The target was a carboxypeptidase regulatory-like domain-containing protein from Armatimonadota; the sequence shown may be one domain of it.

Target sequence: MKYVTVRVIDSNGRPQSDVRVSLLVYQTLASGMKTPQYTSSNGEANFDLDIDQFAEISVYVKGEERISRGSVKAEYRIIV

Starting antibody Fv, VH and VL, each chain numbered sequentially from its first residue: VH: QVQLLESGAELARPGASVKLSCKASGYIFTKDYIQWVRQRPGQGLEWIGAIDPKNGNTRYSQKFKGKATLTADTSSSTASMQLSSLASEDSAVYYCAREVNGNFYWGQGTSVTVSS VL: DIQMTQSPSSLSASLGGKVTITCKANQDIHKVLAWYQHKPGKGPRLLIYYASSLHSGISSRFSGSGSGRDYSFSISNLEPEDAATYYCLQDFQEPVTFGGGTKLEIK

Predicted complex (target, then binder):
């Protein structure tokens, strides 16, 4: 189980609430989208991922790719 | 066995309201969104909206804002949709579905017939 | 909004044959597309997810492919139980949208 937090802020560092965040997971079995999460009042969307150790992800915010496919990190900071 | 059991058929007059229910079993109810979709006679599928049972947050298709109201009762593992101001155009089969990773797992549907 | 154009709207095919159904999105949906079988009196049944992945317990006679905006779904070695209406569904962006459906008859 891996835990991923996506933090969404504006250019002034203010958290952005109610923003749709999606992860696409790339792995040998069961690639696909994880259930989208909407950011809380503190700008966070949290994911509990049951993925293999070689899995990669890309991060979409409001349907736009913000993090290209790559290794899974515990935290992502996205400026919108 | 994961199951969504929807309430029985409804017959209503124009202007009335109905409340449809969707009882979940076989999984942790607060873990997954419940989606609502309808199919009018001879038509395709239309997304109505979704509810997160953990916190009660809702999302609605623009077409159904003001028409549909989604609620969830965690103590009974039941999601509900109230349809207000019914018109003949609201006659349809209404489905609830559990969403897991973008995939829908559907109930059997509830028929609503609106007639004068 | 993402529009899904599904074709054909209906088709008729013989037992043991093969059919192919397509869905085209008006923008890239990054393979976040699923195929469902719908029979009267029942809820739709998930067959294929993430464009090409076979759902658990579903016969390998069903298959899917595609990327970007263009997606295909096929049923090989048709059986009588395959008579149904088939839909694609995208959930890449809200609102969730569906193809118009394909009614398959087995003759």
């Amino acid at each position: 189980m891996k835990y991923v937090t996506v933090r969404v802020i504006d250019s002034n560092g203010r958290p952005q609430s109610d923003v749709r965040v999606s992860l696409l997971v790339y792995q040998t079995l069961a690639s696909g989208m994880k259930t989208p999460q909407y950011t809380s009042s503190n700008g966070e969307a949290n994911f509990d991922l049951d993925i293999d150790q070689f899995a990669e992800i890309s991060v979409y915010v409001k349907g736009e790719e913000r993090i290209s496919r790559g290794s899974v990190k515990a935290e992502y900071r996205i400026i919108v | 066995q994961v199951q969504l059991l929807e309430s029985g058929a409804e017959l209503a007059r124009p202007g009335a309201s109905v409340k449809l229910s969707c009882k979940a079993s076989g999984y942790i109810f607060t873990k997954d969104y419940i989606q609502w979709v309808r199919q009018r006679p001879g038509q395709g599928l239309e997304w109505i909206g979704a509810i997160d049972p953990k916190n009660g947050n809702t999302r609605y298709s623009q077409k159904f804002k003001g028409k549909a109201t989604l609620t969830a009762d965690t103590s009974s593992s039941t999601a509900s949709m109230q349809l207000s101001s019914l018109a003949s155009e609201d006659s349809a089969v209404y489905y609830c579905a559990r969403e897991v990773n973008g995939n829908f797992y559907w109930g059997q549907g509830t028929s609503v017939t609106v007639s004068s | 909004d993402i529009q899904m154009t599904q074709s054909p709207s209906s088709l008729s095919a013989s037992l043991g044959g093969k059919v192919t159904i397509t869905c085209k999105a008006n923008q890239d949906i990054h393979k976040v597309l699923a195929w469902y079988q719908h029979k009267p009196g029942k809820g739709p049944r998930l067959l294929i997810y993430y464009a090409s992945s076979l759902h658990s317990g579903i016969s390998s006679r069903f298959s899917g492919s595609g990327s970007g905006r263009d997606y295909s779904f096929s049923i090989s070695n048709l059986e009588p139980e395959d008579a149904a209406t088939y839909y694609c569904l995208q959930d890449f962006q809200e609102p969730v949208t569906f193809g118009g459906g394909t009614k398959l008859e087995i003759k």

All structures and effects reported here were computed from modelled interfaces; none was measured by experiment.

## Step 1: VH N101I/VL D91N/VL F92P

The first step joined three edits. In CDR-H3, VH N101 packed against target K34, its backbone hydrogen-bonded to T35, and its side chain hydrogen-bonded to the T35 backbone. In CDR-L3, VL D91 formed a salt bridge and a backbone hydrogen bond with target R20 and packed on M33, while VL F92 packed on Y60 and also reached R20 through its backbone.

The triple variant was predicted to bind much more weakly, and the starting design remained the running best. The model gave no reliable placement for the new residues. All three edits removed polar, charged or aromatic groups that had been in contact, which may explain the drop, but their shares cannot be separated.

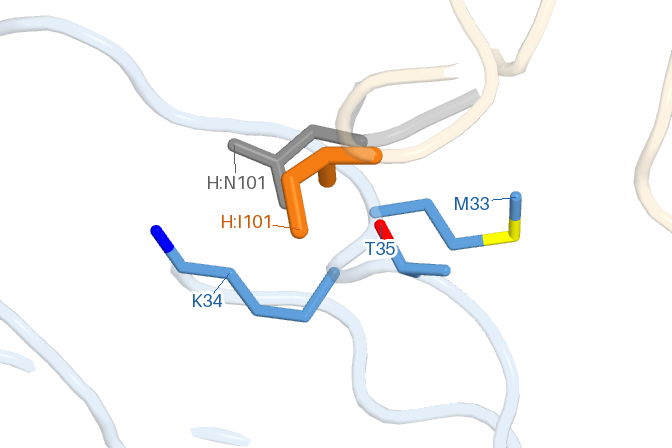
Close-up of VH N101I laid onto the earlier design's pose, with the old side chain gray, the new one orange and target residues M33, K34 and T35 blue. The close-ups each come from a single predicted structure, whose polar contacts are dashed; the text goes by what most predictions agree on, which may be fewer bonds.

## Step 2: VH Y33K/VH R59Y/VH G102K

This step changed one residue in each heavy-chain CDR. VH Y33 in CDR-H1 packed on target T35 and Y38, and its side chain hydrogen-bonded to the P36 backbone. VH R59 in CDR-H2 made a salt bridge with D18 and packed on Y38. VH G102 in CDR-H3 had only marginal contact with M33.

Computed binding went down sharply, so the edits were not kept. No dependable interface was modelled. The loss of the aromatic ring at 33 and of the positive charge facing D18 are both plausible causes, though neither was isolated.

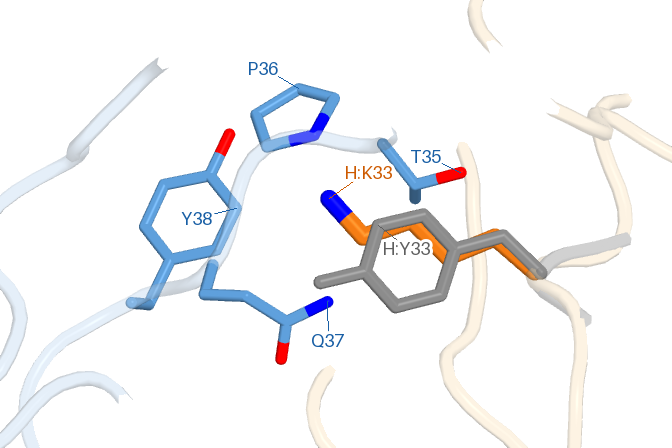
Close-up of VH Y33K laid onto the earlier design's pose, with target residues T35, P36, Q37 and Y38.

## Step 3: VH Y33N/VH R59K/VH G102K

The same three positions were edited again, from the same running best. Asparagine replaced the Y33 ring that packed on target T35 and Y38, lysine replaced the R59 that paired with D18, and G102K recurred beside M33.

The variant came out far behind in the prediction, and the running best was unchanged. Again the modelled contacts were not trustworthy. Because R59K keeps a positive charge, loss of charge cannot be the whole explanation here; the missing Y33 ring and the added G102K lysine were common to both steps and remain suspects.

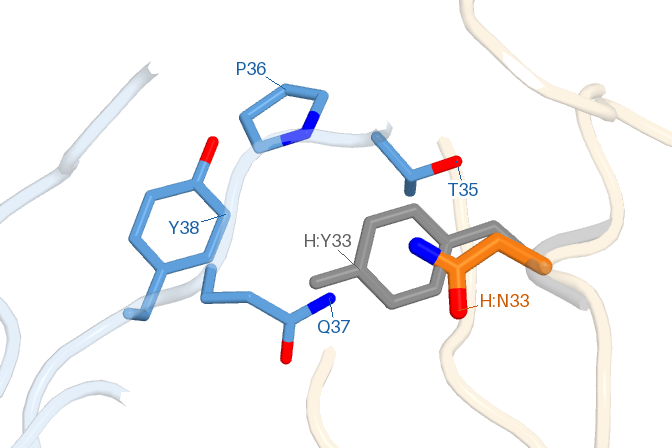
Close-up of VH Y33N laid onto the earlier design's pose, with target residues T35, P36, Q37 and Y38.

## Step 4: VL D91N

Here D91N was tried alone. VL D91 held target R20 by a salt bridge and a backbone hydrogen bond, and packed on M33.

The edited design was a poorer predicted binder, and D91 was retained. N91 kept the packing on M33 and the backbone bond, and its side chain still hydrogen-bonded to R20, but the salt bridge was gone. VH N101 also lost its packing on K34 and its side-chain bond to the T35 backbone. Losing a negative charge opposite an arginine probably contributed.

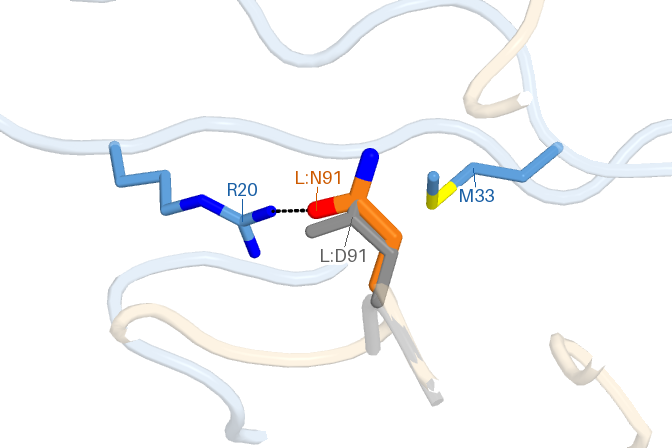
Close-up of VL D91N, with target residues R20 and M33.

## Step 5: VL Q93M

VL Q93, also in CDR-L3, packed on target G63, in a loop. The edit exchanged its polar amide for the nonpolar side chain of methionine.

Computed binding went up, and Q93M was carried forward into a new running best. M93 packed on G63 as Q93 had, while VH R59 gained a hydrogen bond to target Y38. A nonpolar side chain may suit packing against glycine better than an amide, but the contacts at position 93 itself do not show why.

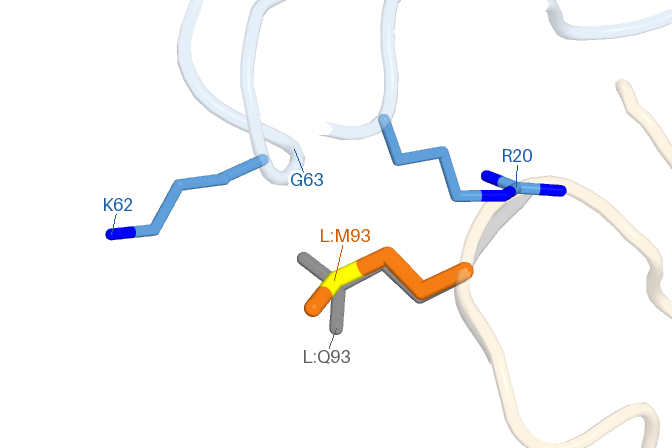
Close-up of VL Q93M, with target residues R20, K62 and G63.

## Step 6: VL Y49W/VL F92L/VL E94K

Three light-chain edits were joined. VL Y49, a framework residue, lay at the edge of the interface near target A30 and S31. VL F92 packed on Y60 and G63 and hydrogen-bonded to R20 through its backbone. VL E94 hydrogen-bonded to Y38.

This variant was expected to be a much weaker binder, and none of its edits was kept. The new residues had no reliable modelled positions. E94K reverses a charge in a region containing target R20, so repulsion is one possible cause, but the step does not isolate it.

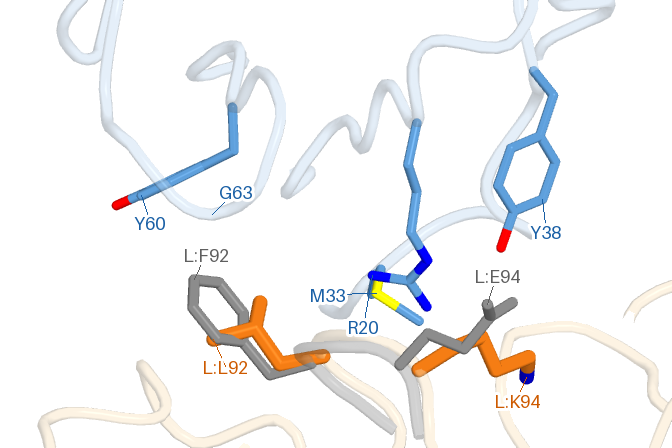
Close-up of VL F92L and VL E94K laid onto the earlier design's pose, with target residues R20, M33, Y38, Y60 and G63.

## Step 7: VL M93L

The methionine at VL 93, which packed on target G63, was exchanged for leucine, another nonpolar side chain of similar size.

The two designs were level in computed binding, and M93 stayed in the running best. L93 packed on G63 as well, which suggests that this spot accepts either nonpolar side chain.

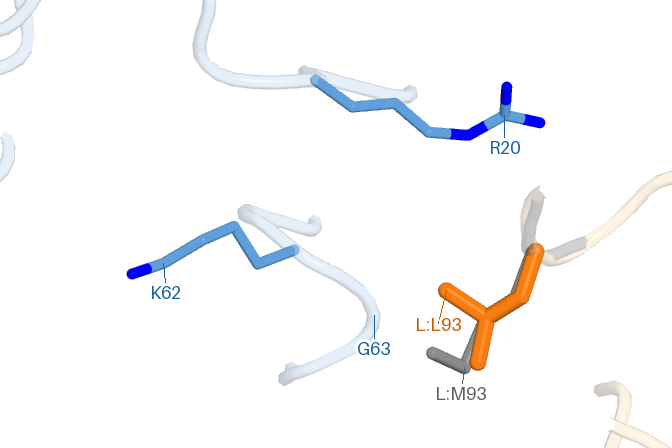
Close-up of VL M93L, with target residues R20, K62 and G63.

## Step 8: VH Y33D/VH N101D/VL D91E

This step placed acidic residues at three contact positions. VH Y33 packed on target T35 and hydrogen-bonded to the P36 backbone; VH N101 contacted K34 and T35; VL D91 bound R20 and packed on M33.

Predicted binding fell steeply, and the running best stood. D33 had no steady contact with the target. D101 gained a salt bridge with K34 and further contacts with M33 and T35, but E91 lost the salt bridge with R20, and VH R59 lost its own with D18. The gains at 101 apparently did not offset these losses, of which the aromatic contact at 33 was one.

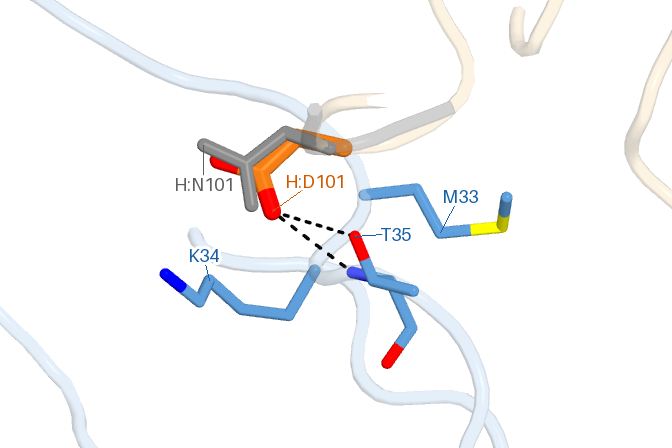
Close-up of VH N101D, with target residues M33, K34 and T35.

## Step 9: VL Y50S

VL Y50 in CDR-L2 packed on target S31 and G32, in a loop. Serine, much smaller and not aromatic, took its place.

Alone, this edit made the design a far poorer predicted binder, and Y50 was kept. No trustworthy contacts were modelled for S50. Serine is probably too small to replace the packing surface of the tyrosine ring.

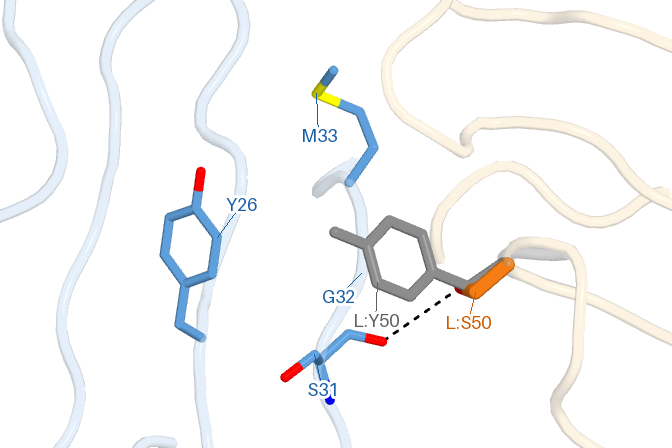
Close-up of VL Y50S, with target residues Y26, S31, G32 and M33.

## Step 10: VH N101D/VL Y50F/VL F92Y

N101D returned, now with two exchanges between aromatic residues. VH N101 contacted target K34 and T35, VL Y50 packed on S31 and G32, and VL F92 packed on Y60 and G63 with a backbone hydrogen bond to R20.

The combination was predicted to bind much more weakly and was dropped. The model did not place the altered side chains with confidence. Y50F and F92Y both preserve a ring and differ by one hydroxyl, so loss of aromaticity is not the explanation; the contacts do not show which edit mattered.

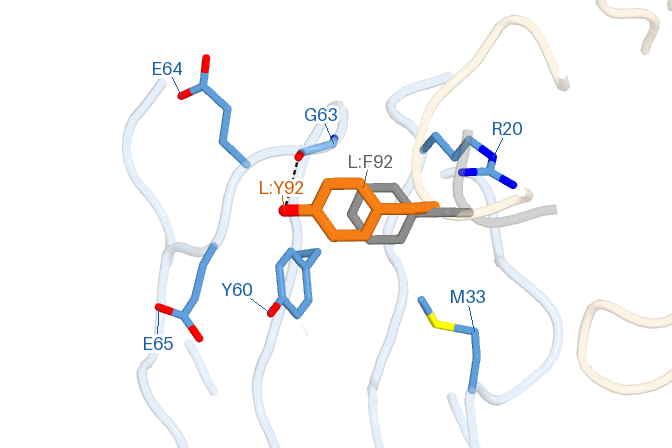
Close-up of VL F92Y, with target residues R20, M33, Y60, G63, E64 and E65.

## Step 11: VL Y50R/VL F92W/VL E94F

VL Y50 packed on target S31 and G32, VL F92 on Y60 and G63, and VL E94 hydrogen-bonded to Y38. The edits put a charged side chain at 50, a larger ring at 92 and an aromatic residue in place of the acid at 94.

Computed binding dropped by a wide margin, leaving the running best as it was. None of the three new residues was placed reliably. Tryptophan's extra bulk and the loss of the E94 charge could each have hurt, but the joint edit cannot tell them apart.

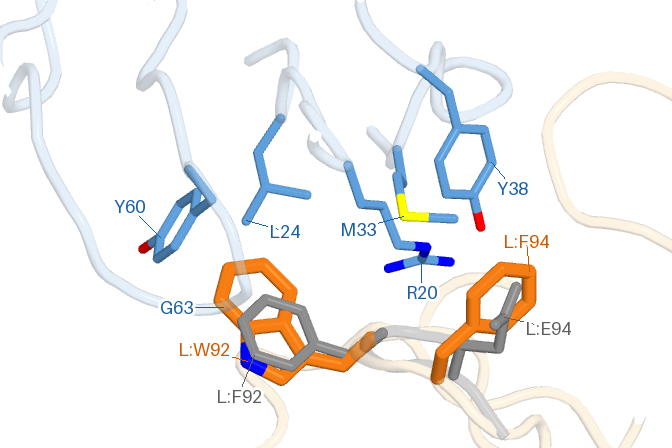
Close-up of VL F92W and VL E94F laid onto the earlier design's pose, with target residues R20, L24, M33, Y38, Y60 and G63.

## Step 12: VH N101D

N101D was now tested by itself. VH N101 packed on target K34 and made two hydrogen bonds with T35, one through its backbone and one from its side chain to the T35 backbone.

The variant came out behind in the prediction, and N101 was retained. D101 kept every one of those contacts and added a salt bridge with K34. The listed contacts therefore do not explain the loss; a cost of burying the new charge is one possibility.

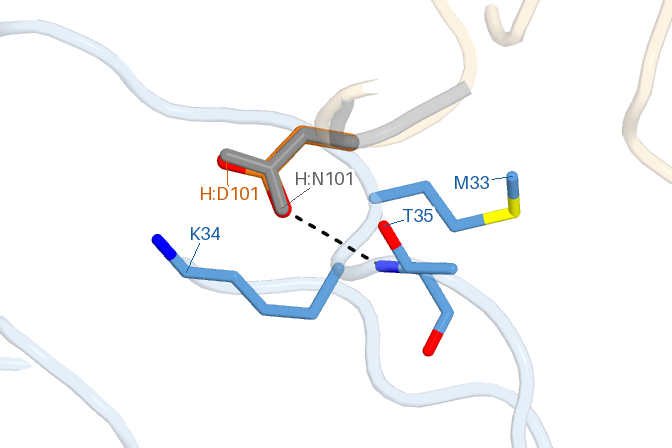
Close-up of VH N101D, with target residues M33, K34 and T35.

## Step 13: VL F92L

F92L, part of the combination in step 6, was tried alone. VL F92 packed on target Y60 and G63, and its backbone hydrogen-bonded to R20.

The edit gave a better predicted binder, and L92 joined M93 in the new running best. L92 packed on Y60 but lost the backbone bond to R20. Elsewhere VL E94 gained packing and a salt bridge with R20, and VL V32 packed on L24. The smaller leucine may have let E94 engage R20. The step 6 loss is thus more likely to have come from Y49W, E94K or the combination.

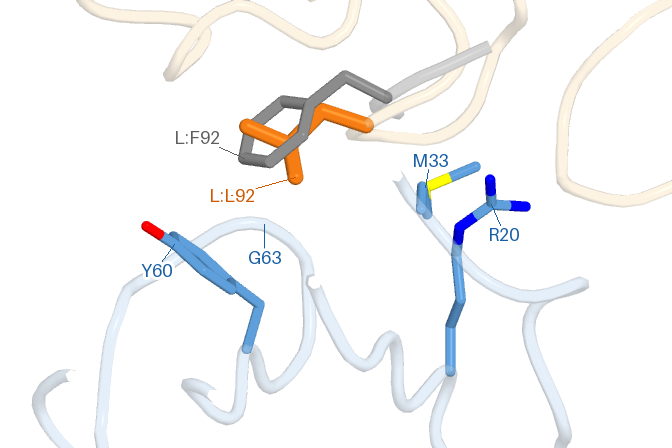
Close-up of VL F92L, with target residues R20, M33, Y60 and G63.

## Step 14: VH Y33I/VL S53D/VL L92F

One edit restored phenylalanine at VL 92, where leucine packed on target Y60. With it came Y33I, replacing the ring that packed on T35 and Y38, and S53D in CDR-L2, where the serine had no steady target contact.

The result was expected to be a much weaker binder, and L92 stayed. No reliable contacts were modelled for the new residues. Isoleucine is nonpolar but lacks the ring and hydroxyl of Y33, a likely though unisolated part of the loss.

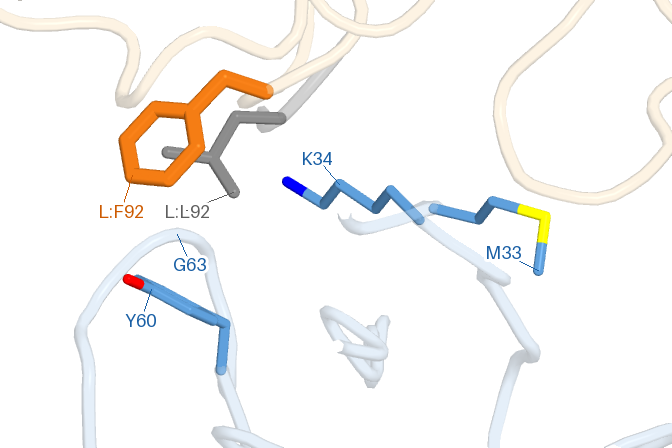
Close-up of VL L92F, with target residues M33, K34, Y60 and G63.

## Step 15: VL V32I/VL D91N/VL V96I

D91N was tried again, on the changed background and with two small aliphatic enlargements. VL V32 in CDR-L1 packed on target L24 and M33, VL D91 made its salt bridge and backbone bond to R20 and packed on M33, and VL V96 had no steady target contact.

Computed binding rose, and all three edits entered the new running best. I32 packed on L24 alone, N91 kept two hydrogen bonds to R20 and the packing on M33, and I96 still did not touch the target; VH Y33 gained packing on P36. Since E94 now paired with R20, the charge at 91 may have become less necessary, but no edit can be credited alone.

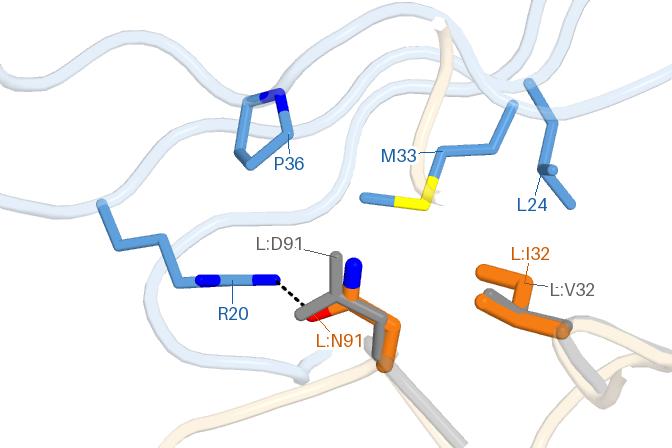
Close-up of VL V32I and VL D91N, with target residues R20, L24, M33 and P36.

## Step 16: VL H30R

VL H30 in CDR-L1 packed on target Y60 and hydrogen-bonded to it. Arginine, longer and positively charged, replaced it.

The design was predicted to bind more weakly, and H30 was kept. R30 maintained both contacts with Y60 and gained a salt bridge with E65, but VL E94 lost its salt bridge with R20. The new ion pair probably did not make up for the old one.

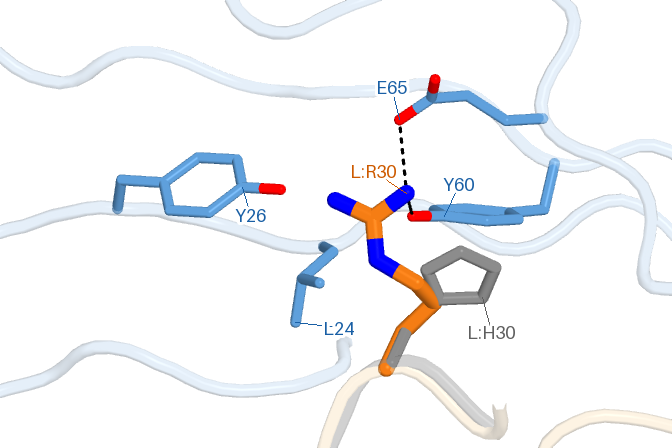
Close-up of VL H30R, with target residues L24, Y26, Y60 and E65.

## Step 17: VL Y50L

VL Y50 now packed on target L24, S31 and G32. Leucine offered a nonpolar side chain without a ring.

Computed binding fell heavily, and Y50 was retained. L50 still packed on L24 and G32 but not S31. Contacts also disappeared elsewhere: VH Y33 with P36, VH N101 with K34, and the VL H30 hydrogen bond to Y60. Nonpolar character alone evidently did not replace the tyrosine in the model.

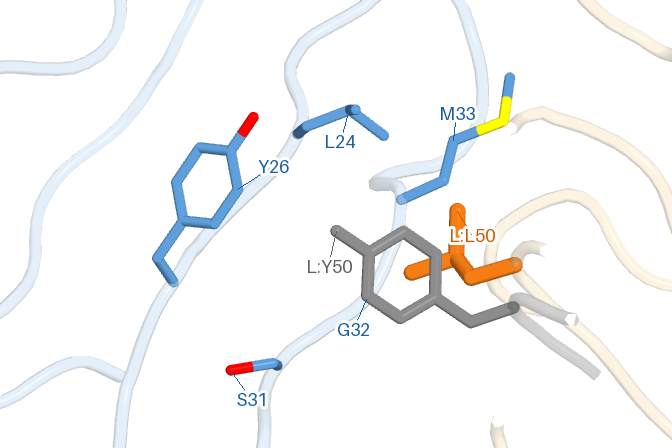
Close-up of VL Y50L, with target residues L24, Y26, S31, G32 and M33.

## Final design

The overall best was the step 15 design, which carries VL V32I, D91N, F92L, Q93M and V96I and an unchanged VH. It was predicted to bind much more tightly than the starting design.

Final design, VH and VL: VH: QVQLLESGAELARPGASVKLSCKASGYIFTKDYIQWVRQRPGQGLEWIGAIDPKNGNTRYSQKFKGKATLTADTSSSTASMQLSSLASEDSAVYYCAREVNGNFYWGQGTSVTVSS VL: DIQMTQSPSSLSASLGGKVTITCKANQDIHKILAWYQHKPGKGPRLLIYYASSLHSGISSRFSGSGSGRDYSFSISNLEPEDAATYYCLQNLMEPITFGGGTKLEIK

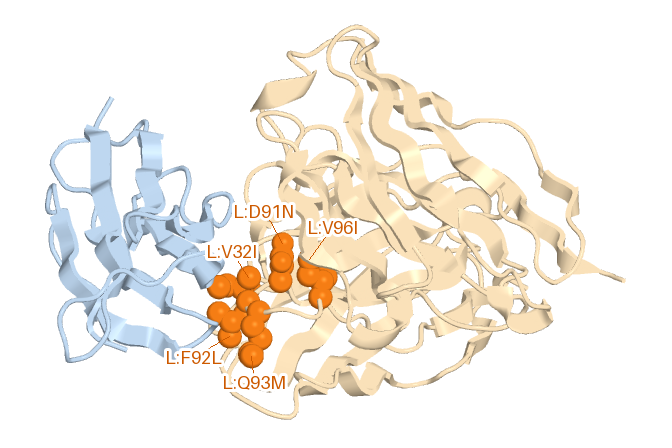
The whole final complex, with the target pale blue, the binder pale orange and the side chains that differ from the start as orange spheres.

## What this target wants from a binder

The predictions favor a tyrosine at VL 50, against target L24, S31 and G32. Serine and leucine each caused a large predicted loss on their own, so neither a small polar nor an aliphatic side chain sufficed. Phenylalanine and arginine failed only in combinations and remain unresolved.

Target R20 favors acidic or hydrogen-bonding partners. E94 is best left acidic, although lysine and phenylalanine there were tested only alongside other edits. At VL 91, aspartate was preferred to asparagine in the original background, yet asparagine was accepted in a winning combination once E94 also paired with R20.

Near Y60 and G63, moderate nonpolar side chains were favored: leucine over phenylalanine at VL 92, and methionine or leucine at VL 93. Proline, tyrosine and tryptophan at 92 appeared only in failed combinations. H30 suited Y60 better than arginine did, despite arginine's additional salt bridge.

On VH, N101 should stay: aspartate was predicted to be worse even with a salt bridge to K34. Y33 and R59, which meet T35, P36, Y38 and D18, are also best kept, but with less certainty, because every replacement was tested in a group. The same doubt applies to G102K, which is prudent to avoid beside M33. Across the interface, a new salt bridge was not a reliable sign of stronger predicted binding.